The target is flagellar protein FlgN from Roseibium: MSLTLSSPVAEAILKAAIHRALNVVEAETRALREGGGTDLKSFEYRKSQALLDLSRARQSVSSTALGQEVRDLLESLRIALMDNLQLLSRHLAAVKEIADLVAQSMLDADSDGTYARPFPEYLHD

The starting nanobody, numbered sequentially along its chain, is: QVQLQESGGGLVQPGGSLRLSCAASGFTFSNSAIYWVRQAPEKGLEWVSVIPGSGISTYYADSVKGRFTVSRDNAKNTLYLQMNSLKPEDAAQYYCAKWFWFGWSPENFVRGQGTQVTVSS

Computed backbone of the complex, before any changes:
């Protein structure tokens, strides 16, 4: 039995993948906010590579092995992606109708754990 | 051990400005998404804004977008909320908050004591 994919090693690889995804998503967000000619194809490639790495790293970690730090980073990444998507939709006005249809699908599936909004379900009182 | 401490609230005229601060300790601040939420009397908790670890991304509730700016200084473990063009409906107790997990329970949305913002007409 190999322990190289045990919780500590697999979690470290996942943290690194999350950080790489954050770096690329937030770099694009900054570029979009600063205006000018943003090379969306370059960012699209980098994001695709980072998301692939993230998907691979997550497959080696059981849901019961997700510690506090990984959950914090995943939450940060989710919010960074929501901000990034909002800015991209302004630059891609022609796809606004598609974005609205996707958002409706996410709301219809919100009981499945797919959340598009920051946290209506996590703000209890 | 974990602490979130809000400050900077006060009384302000409509159209005025306030800057809230949130000092954090007891966790890795630079990894954490931190929320600003608010609660008016006899109302539920309303989400205001959120900022993930690096501070580059920000996200706001529609009711405050364009008027409020969230930021953070990770070297000082401090979160800020700049509130401009304040309206009477912004009057509330303001909290900074963070999700904490004990095992798999999401019930630990930890917040500080809050700071009161009052907007006099």
């Amino acid at each position: 039995m190999s322990l190289t994919l045990s919780s500590p090693v697999a979690e470290a690889i996942l943290k690194a993948a999350i950080h790489r995804a954050l770096n690329v998503v937030e770099a694009e967000t900054r570029a979009l906010r600063e205006g000018g000619g943003t090379d969306l194809k370059s960012f699209e490639y980098r994001k695709s590579q980072a998301l692939l790495d993230l998907s691979r790293a997550r497959q080696s970690v059981s849901s019961t092995a997700l510690g506090q730090e990984v959950r914090d980073l995943l939450e940060s990444l989710r919010i960074a992606l929501m901000d990034n998507l909002q800015l991209l939709s302004r630059h891609l006005a022609a796809v606004k109708e598609i974005a609205d249809l996707v958002a409706q699908s996410m709301l219809d599936a919100d009981s499945d754990g797919t959340y598009a909004r920051p946290f209506p379900e996590y703000l209890h009182d | 051990q974990v602490q979130l401490q809000e400050s900077g609230g006060g009384l302000v005229q409509p159209g005025g400005s306030l800057r809230l601060s949130c000092a954090a300790s007891g966790f890795t601040f630079s990894n954490s998404a931190i929320y600003w939420v608010r609660q008016a009397p006899e109302k539920g908790l309303e989400w205001v804004s959120v900022i993930p670890g690096s501070g580059i991304s920000t996200y706001y509730a529609d009711s405050v977008k364009g008027r409020f700016t969230v930021s953070r200084d990770n070297a000082k473990n401090t979160l800020y909320l700049q509130m401009n063009s304040l309206k009477p409906e912004d009057a509330a107790q303001y909290y900074c908050a963070k999700w904490f997990w004990f095992g798999w329970s999401p019930e630990n949305f930890v917040r500080g004591q809050g700071t009161q913002v009052t907007v006099s007409s």

All structures and effects on binding described here are computed predictions, not measurements.

The first candidate carries the binder substitutions A33→H + Y35→M + V50→F. In CDR1, A33 touches target E75 and S76 and Y35 hydrogen-bonds to E75; in CDR2, V50 rests on target I79. In this binder, the combination sharply reduces predicted binding. No reliable pose emerges, and the loss cannot be assigned to any one substitution.

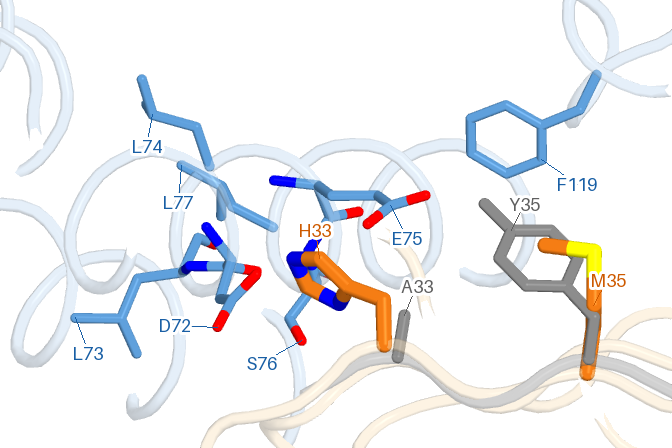
A33→H and Y35→M overlaid on the incumbent's pose near target E75 and S76, with old side chains gray, new ones orange and target residues blue. Each close-up shows one of several predicted models, with close polar atoms joined by dashes; the description keeps to bonds found in a majority of the models.

The next candidate, N31→S + S54→N + Y59→F, alters residues that respectively hydrogen-bond to target E69, hydrogen-bond to E26 and lie against M82. Built from the incumbent, still the starting design, it is predicted to be much the weaker binder. Its placement is uncertain, though disturbed hydrogen bonds to the glutamates could contribute.

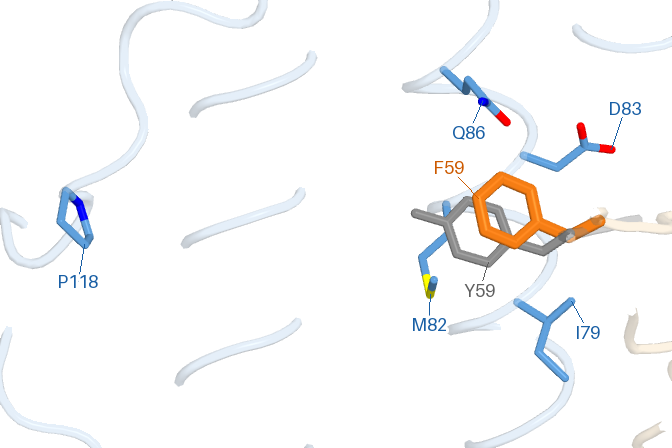
Y59→F beside target I79, M82 and D83.

A33→V enlarges a residue that sits against target E75 and bonds through its backbone to S76. With valine in place, computed binding falls. The new contacts are unresolved, but a branched side chain may not fit so near the target helix.

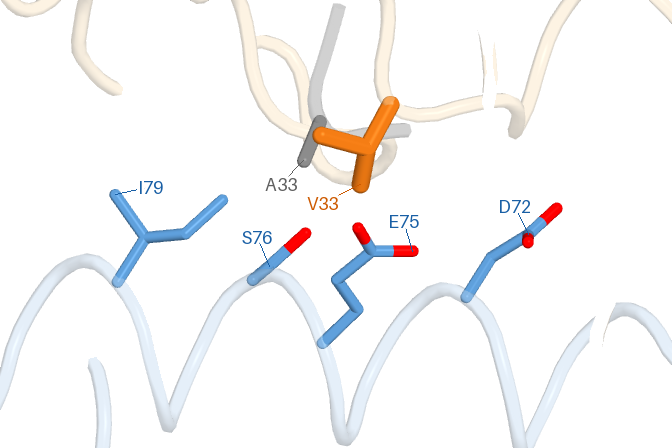
A33→V beside target E75 and S76.

Y35→R + S54→N + S57→R replaces the hydrogen-bond partners of target E75 and E26, plus a CDR2 serine touching target A80 and D83. Here the prediction is that binding is far down. No dependable pose results; the long arginines may be hard to accommodate despite their acidic neighbors.

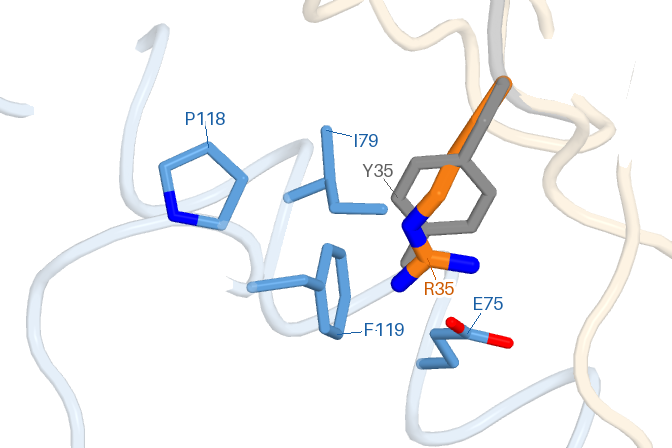
Y35→R overlaid on the incumbent's pose near target E75 and I79.

V50→M lengthens the side chain resting on target I79. Of the incumbent and this candidate, the better predicted binder is the incumbent, by far. The candidate cannot be placed with confidence. Since methionine is also hydrophobic, size or shape is the likely problem.

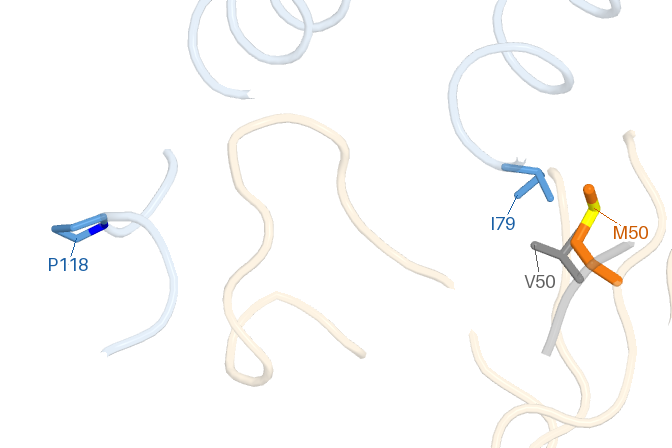
V50→M beside target I79.

S57→W puts a bulky ring where serine meets target A80 and D83. The computed call is a large loss. The model finds no convincing arrangement, plausibly because tryptophan needs more room than this face of the helix offers.

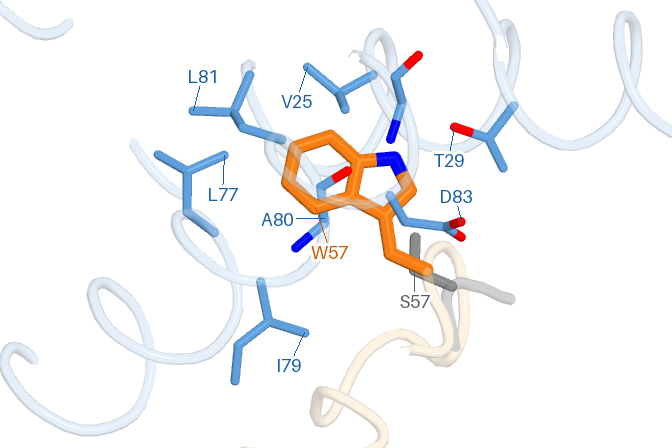
S57→W overlaid on the incumbent's pose near target T29, A80 and D83.

W99→L shrinks a CDR3 residue that lies against target E75. The substitution boosts predicted binding, and the candidate becomes the incumbent. Leucine still touches E75, but the pose shifts. Binder S57 gains a hydrogen bond to target D83 and binder F102 meets target R71, while binder I56 leaves target R30 and binder W104 leaves target S63 and L66. The smaller side chain may let the loops settle more favorably along the helix.

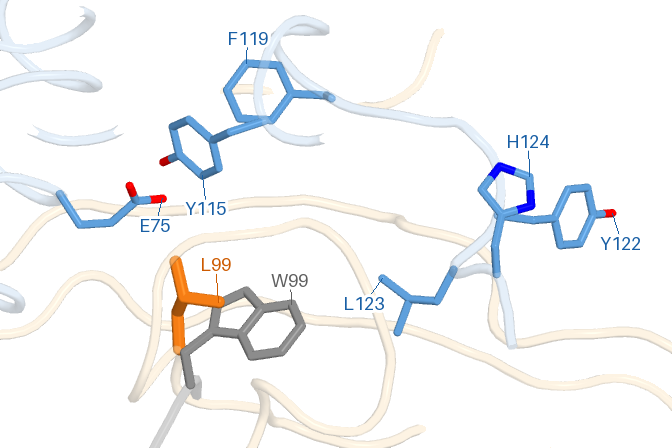
W99→L beside target E75 and F119.

K98→N removes the charge from a CDR3 lysine that forms a salt bridge with target D72. Made from the new incumbent, this candidate is modelled as a far weaker binder. It has no trustworthy pose, consistent with the charge pair anchoring the loop in a way that short, neutral asparagine cannot.

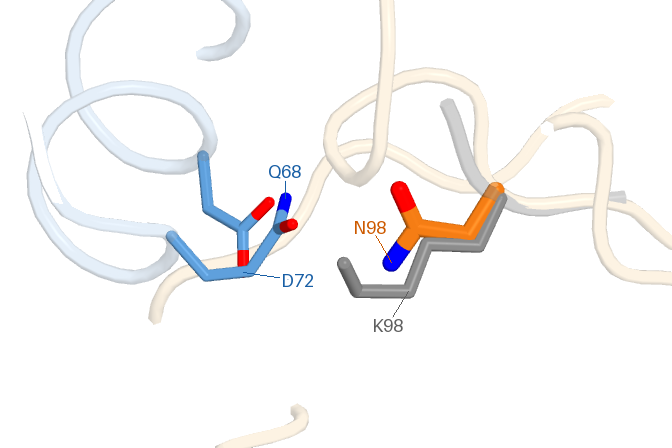
K98→N overlaid on the incumbent's pose near target Q68 and D72.

I56→R + S57→M + F109→Q changes CDR2 residues that touch target E26 and hydrogen-bond to D83, along with a CDR3 residue lacking steady target contact. With these in place, expected binding falls steeply. The contacts cannot be established, although methionine cannot replace the serine hydroxyl as a hydrogen-bond donor.

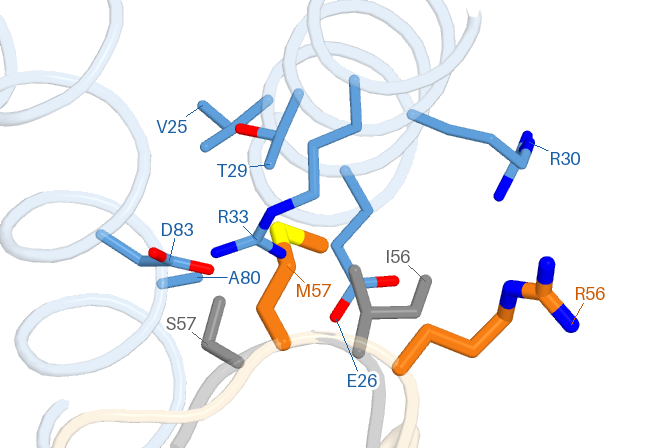
I56→R and S57→M beside target E26, R30 and D83.

Y59→F, now alone, removes the hydroxyl from a CDR2 tyrosine that lies on target I79, M82 and D83 and hydrogen-bonds to the backbone of the latter two. The call is that predicted binding is up, and the substitution is carried forward. Phenylalanine keeps the packing without those bonds, and binder L99 loses contact with target E75. These contacts do not explain the gain. The result does suggest that N31→S or S54→N drove the earlier combined loss, though the background differs.

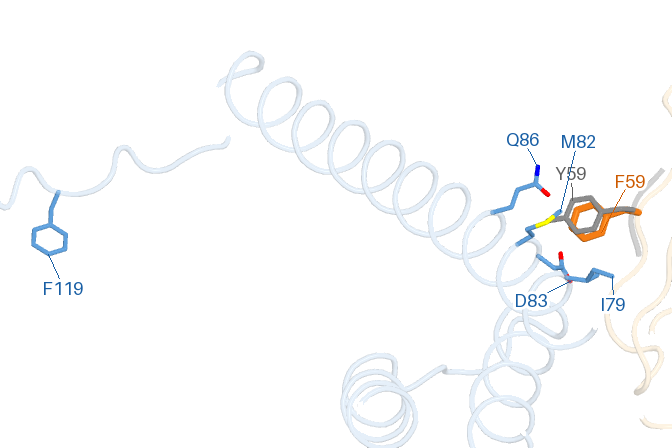
Y59→F beside target I79, M82 and D83.

P52→S + F59→Y + W101→G restores that tyrosine while replacing a CDR2 proline on target S76 and I79 and a CDR3 tryptophan on target R71. Between incumbent and candidate, the better predicted binder is the candidate, which takes over with all three substitutions. Binder S52 and S57 now hydrogen-bond to target E26, and S57 trades its bond to target D83 for packing against I79 and A80. Binder Y59 lies along target M82, D83 and Q86, while G101 has no steady partner. Binder S32 stops packing against target D72, and binder F100 loses a backbone bond to target R71. The hydroxyls gathered around the E26 carboxylate may outweigh these losses, but no substitution is isolated.

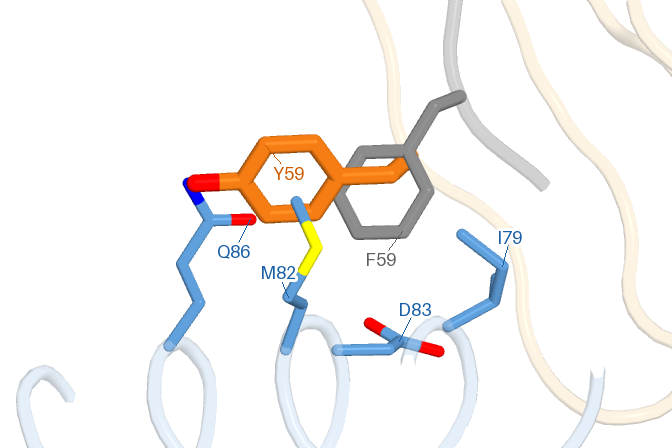
F59→Y beside target M82, D83 and Q86.

S32→H replaces a CDR1 serine that hydrogen-bonds to target D72. The binding prediction is a large loss. Histidine keeps the bond and presses against D72, but the pose moves. Although binder I56 reaches target T29, binder N31 parts from target L73 and S76, and binder A33 from target E75. The ring probably levers CDR1 away from the helix.

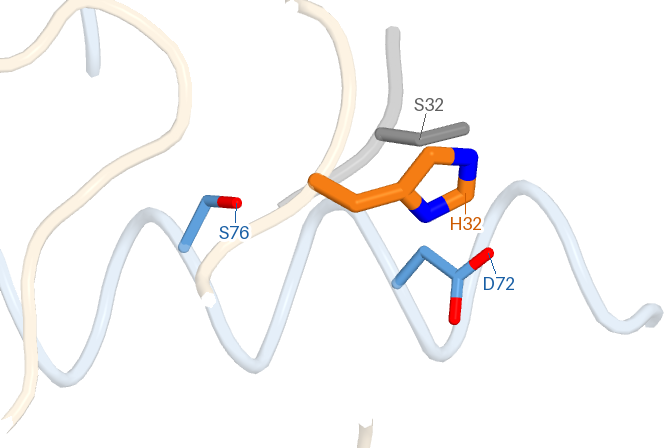
S32→H beside target D72 and S76.

V50→R brings a long, charged side chain to the valine's contact with target I79. In this binder, it greatly reduces modelled binding, and no credible pose remains. Together with the methionine result, this suggests that the site needs a compact nonpolar residue.

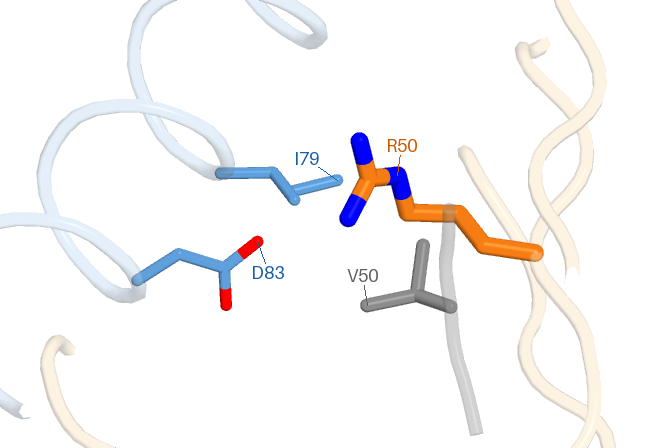
V50→R beside target I79 and D83.

F100→N exchanges a CDR3 ring lying on target Q68 for a small amide. Relative to the incumbent, the candidate is predicted to be neither stronger nor weaker, and it is not kept. Asparagine only grazes Q68, and binder N31 and A33 lose their backbone bonds to target S76. The ring's contact appears to contribute little.

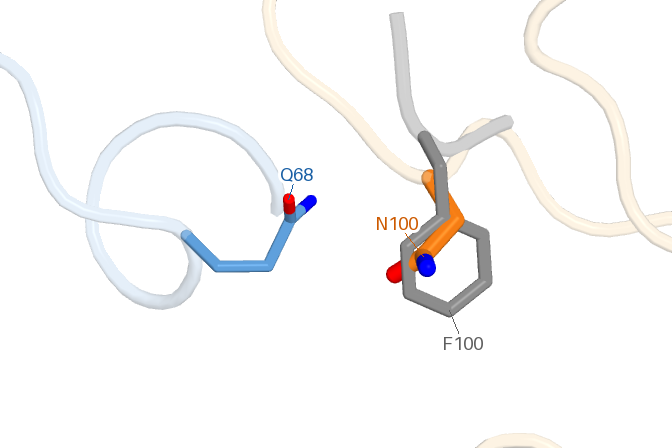
F100→N beside target Q68.

G53→Q + S57→N + T58→N alters CDR2, where the backbones of G53 and T58 bond to target S76 and D83, and S57 bonds to target E26. With this set in place, computed binding falls sharply. Binder Q53 touches target L22 and S76 and bonds to E26, binder N57 bonds to target T29, A80 and D83, and N58 keeps the backbone bond. However, binder positions 52 and 57 lose their bonds to target E26, and binder A33 leaves target E75. The larger amides may disrupt a close fit that new hydrogen bonds cannot make up for.

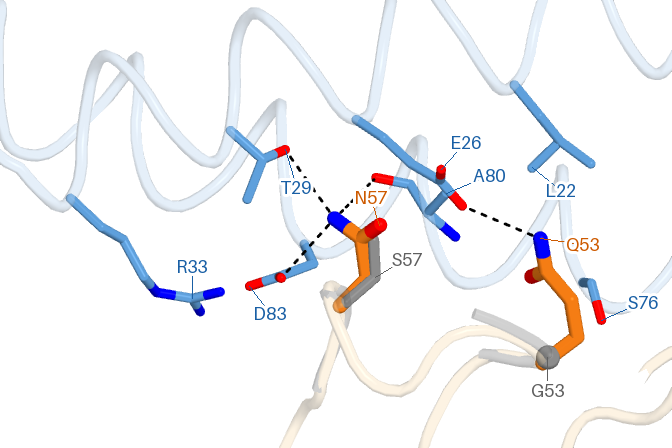
G53→Q and S57→N beside target E26, T29, S76 and D83.

L99→K places a positive charge where leucine touches target E75. The computed call is that binding is flat, so the incumbent stays. Lysine only brushes target Q68, D72 and E75, while binder F100 gains a backbone bond to Q68. No salt bridge appears, which may be why the charge brings no benefit.

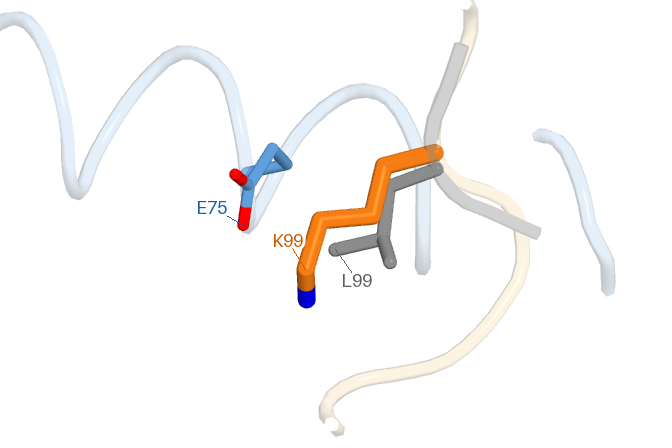
L99→K beside target E75.

T58→V swaps a hydroxyl for a methyl group on a CDR2 residue whose backbone bonds to target D83. Neither incumbent nor candidate is predicted to be the better binder, and threonine is retained. Valine preserves the bond, as expected for a contact made through the main chain.

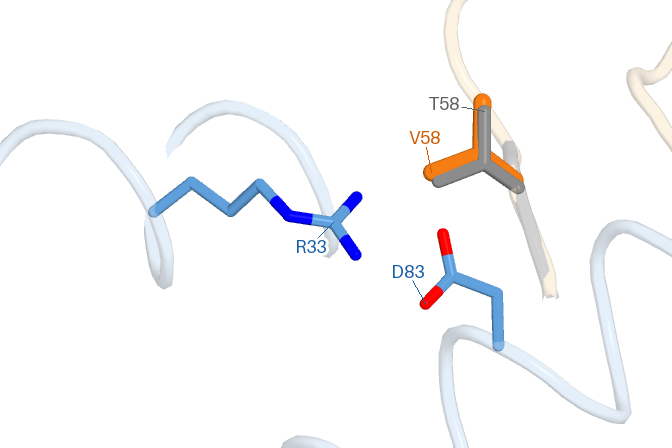
T58→V beside target R33 and D83.

The best design overall carries P52→S + W99→L + W101→G and is predicted to bind far better than the start, with a confidently modelled interface: QVQLQESGGGLVQPGGSLRLSCAASGFTFSNSAIYWVRQAPEKGLEWVSVISGSGISTYYADSVKGRFTVSRDNAKNTLYLQMNSLKPEDAAQYYCAKLFGFGWSPENFVRGQGTQVTVSS

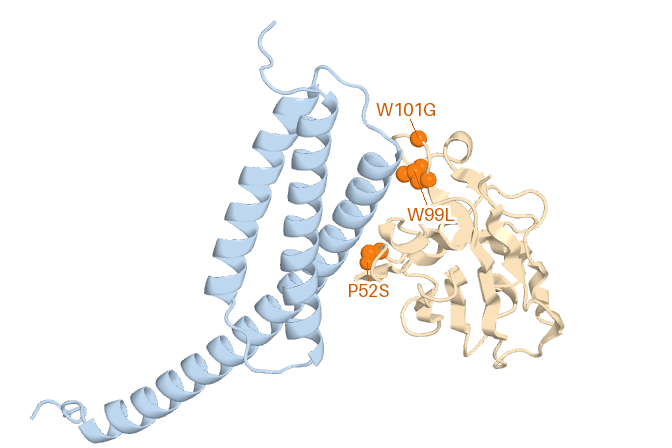
The whole final complex, with the target pale blue, the binder pale orange and side chains that differ from the start as orange spheres.

Against this helical, largely acidic face of FlgN, the predictions favor small side chains where the loops come close. On the binder, that means serines at 52, 54 and 57 around target E26, S32 and A33 against target D72 and E75, and compact V50 on target I79. They also favor keeping the salt bridge from binder K98 to target D72, and leucine over tryptophan at 99. Backbone bonds to target S76 and D83, binder Y35 bonded to target E75 and R78, and an aromatic ring at 59 over target M82 complete the modelled interface. Binder positions 58, 99 and 100 tolerate some change, and the tryptophan at 101 appears dispensable. The predictions argue against added bulk at 32, 33, 50 or 57, against neutralizing K98, and against assuming that extra positive charge or more hydrogen bonds will help.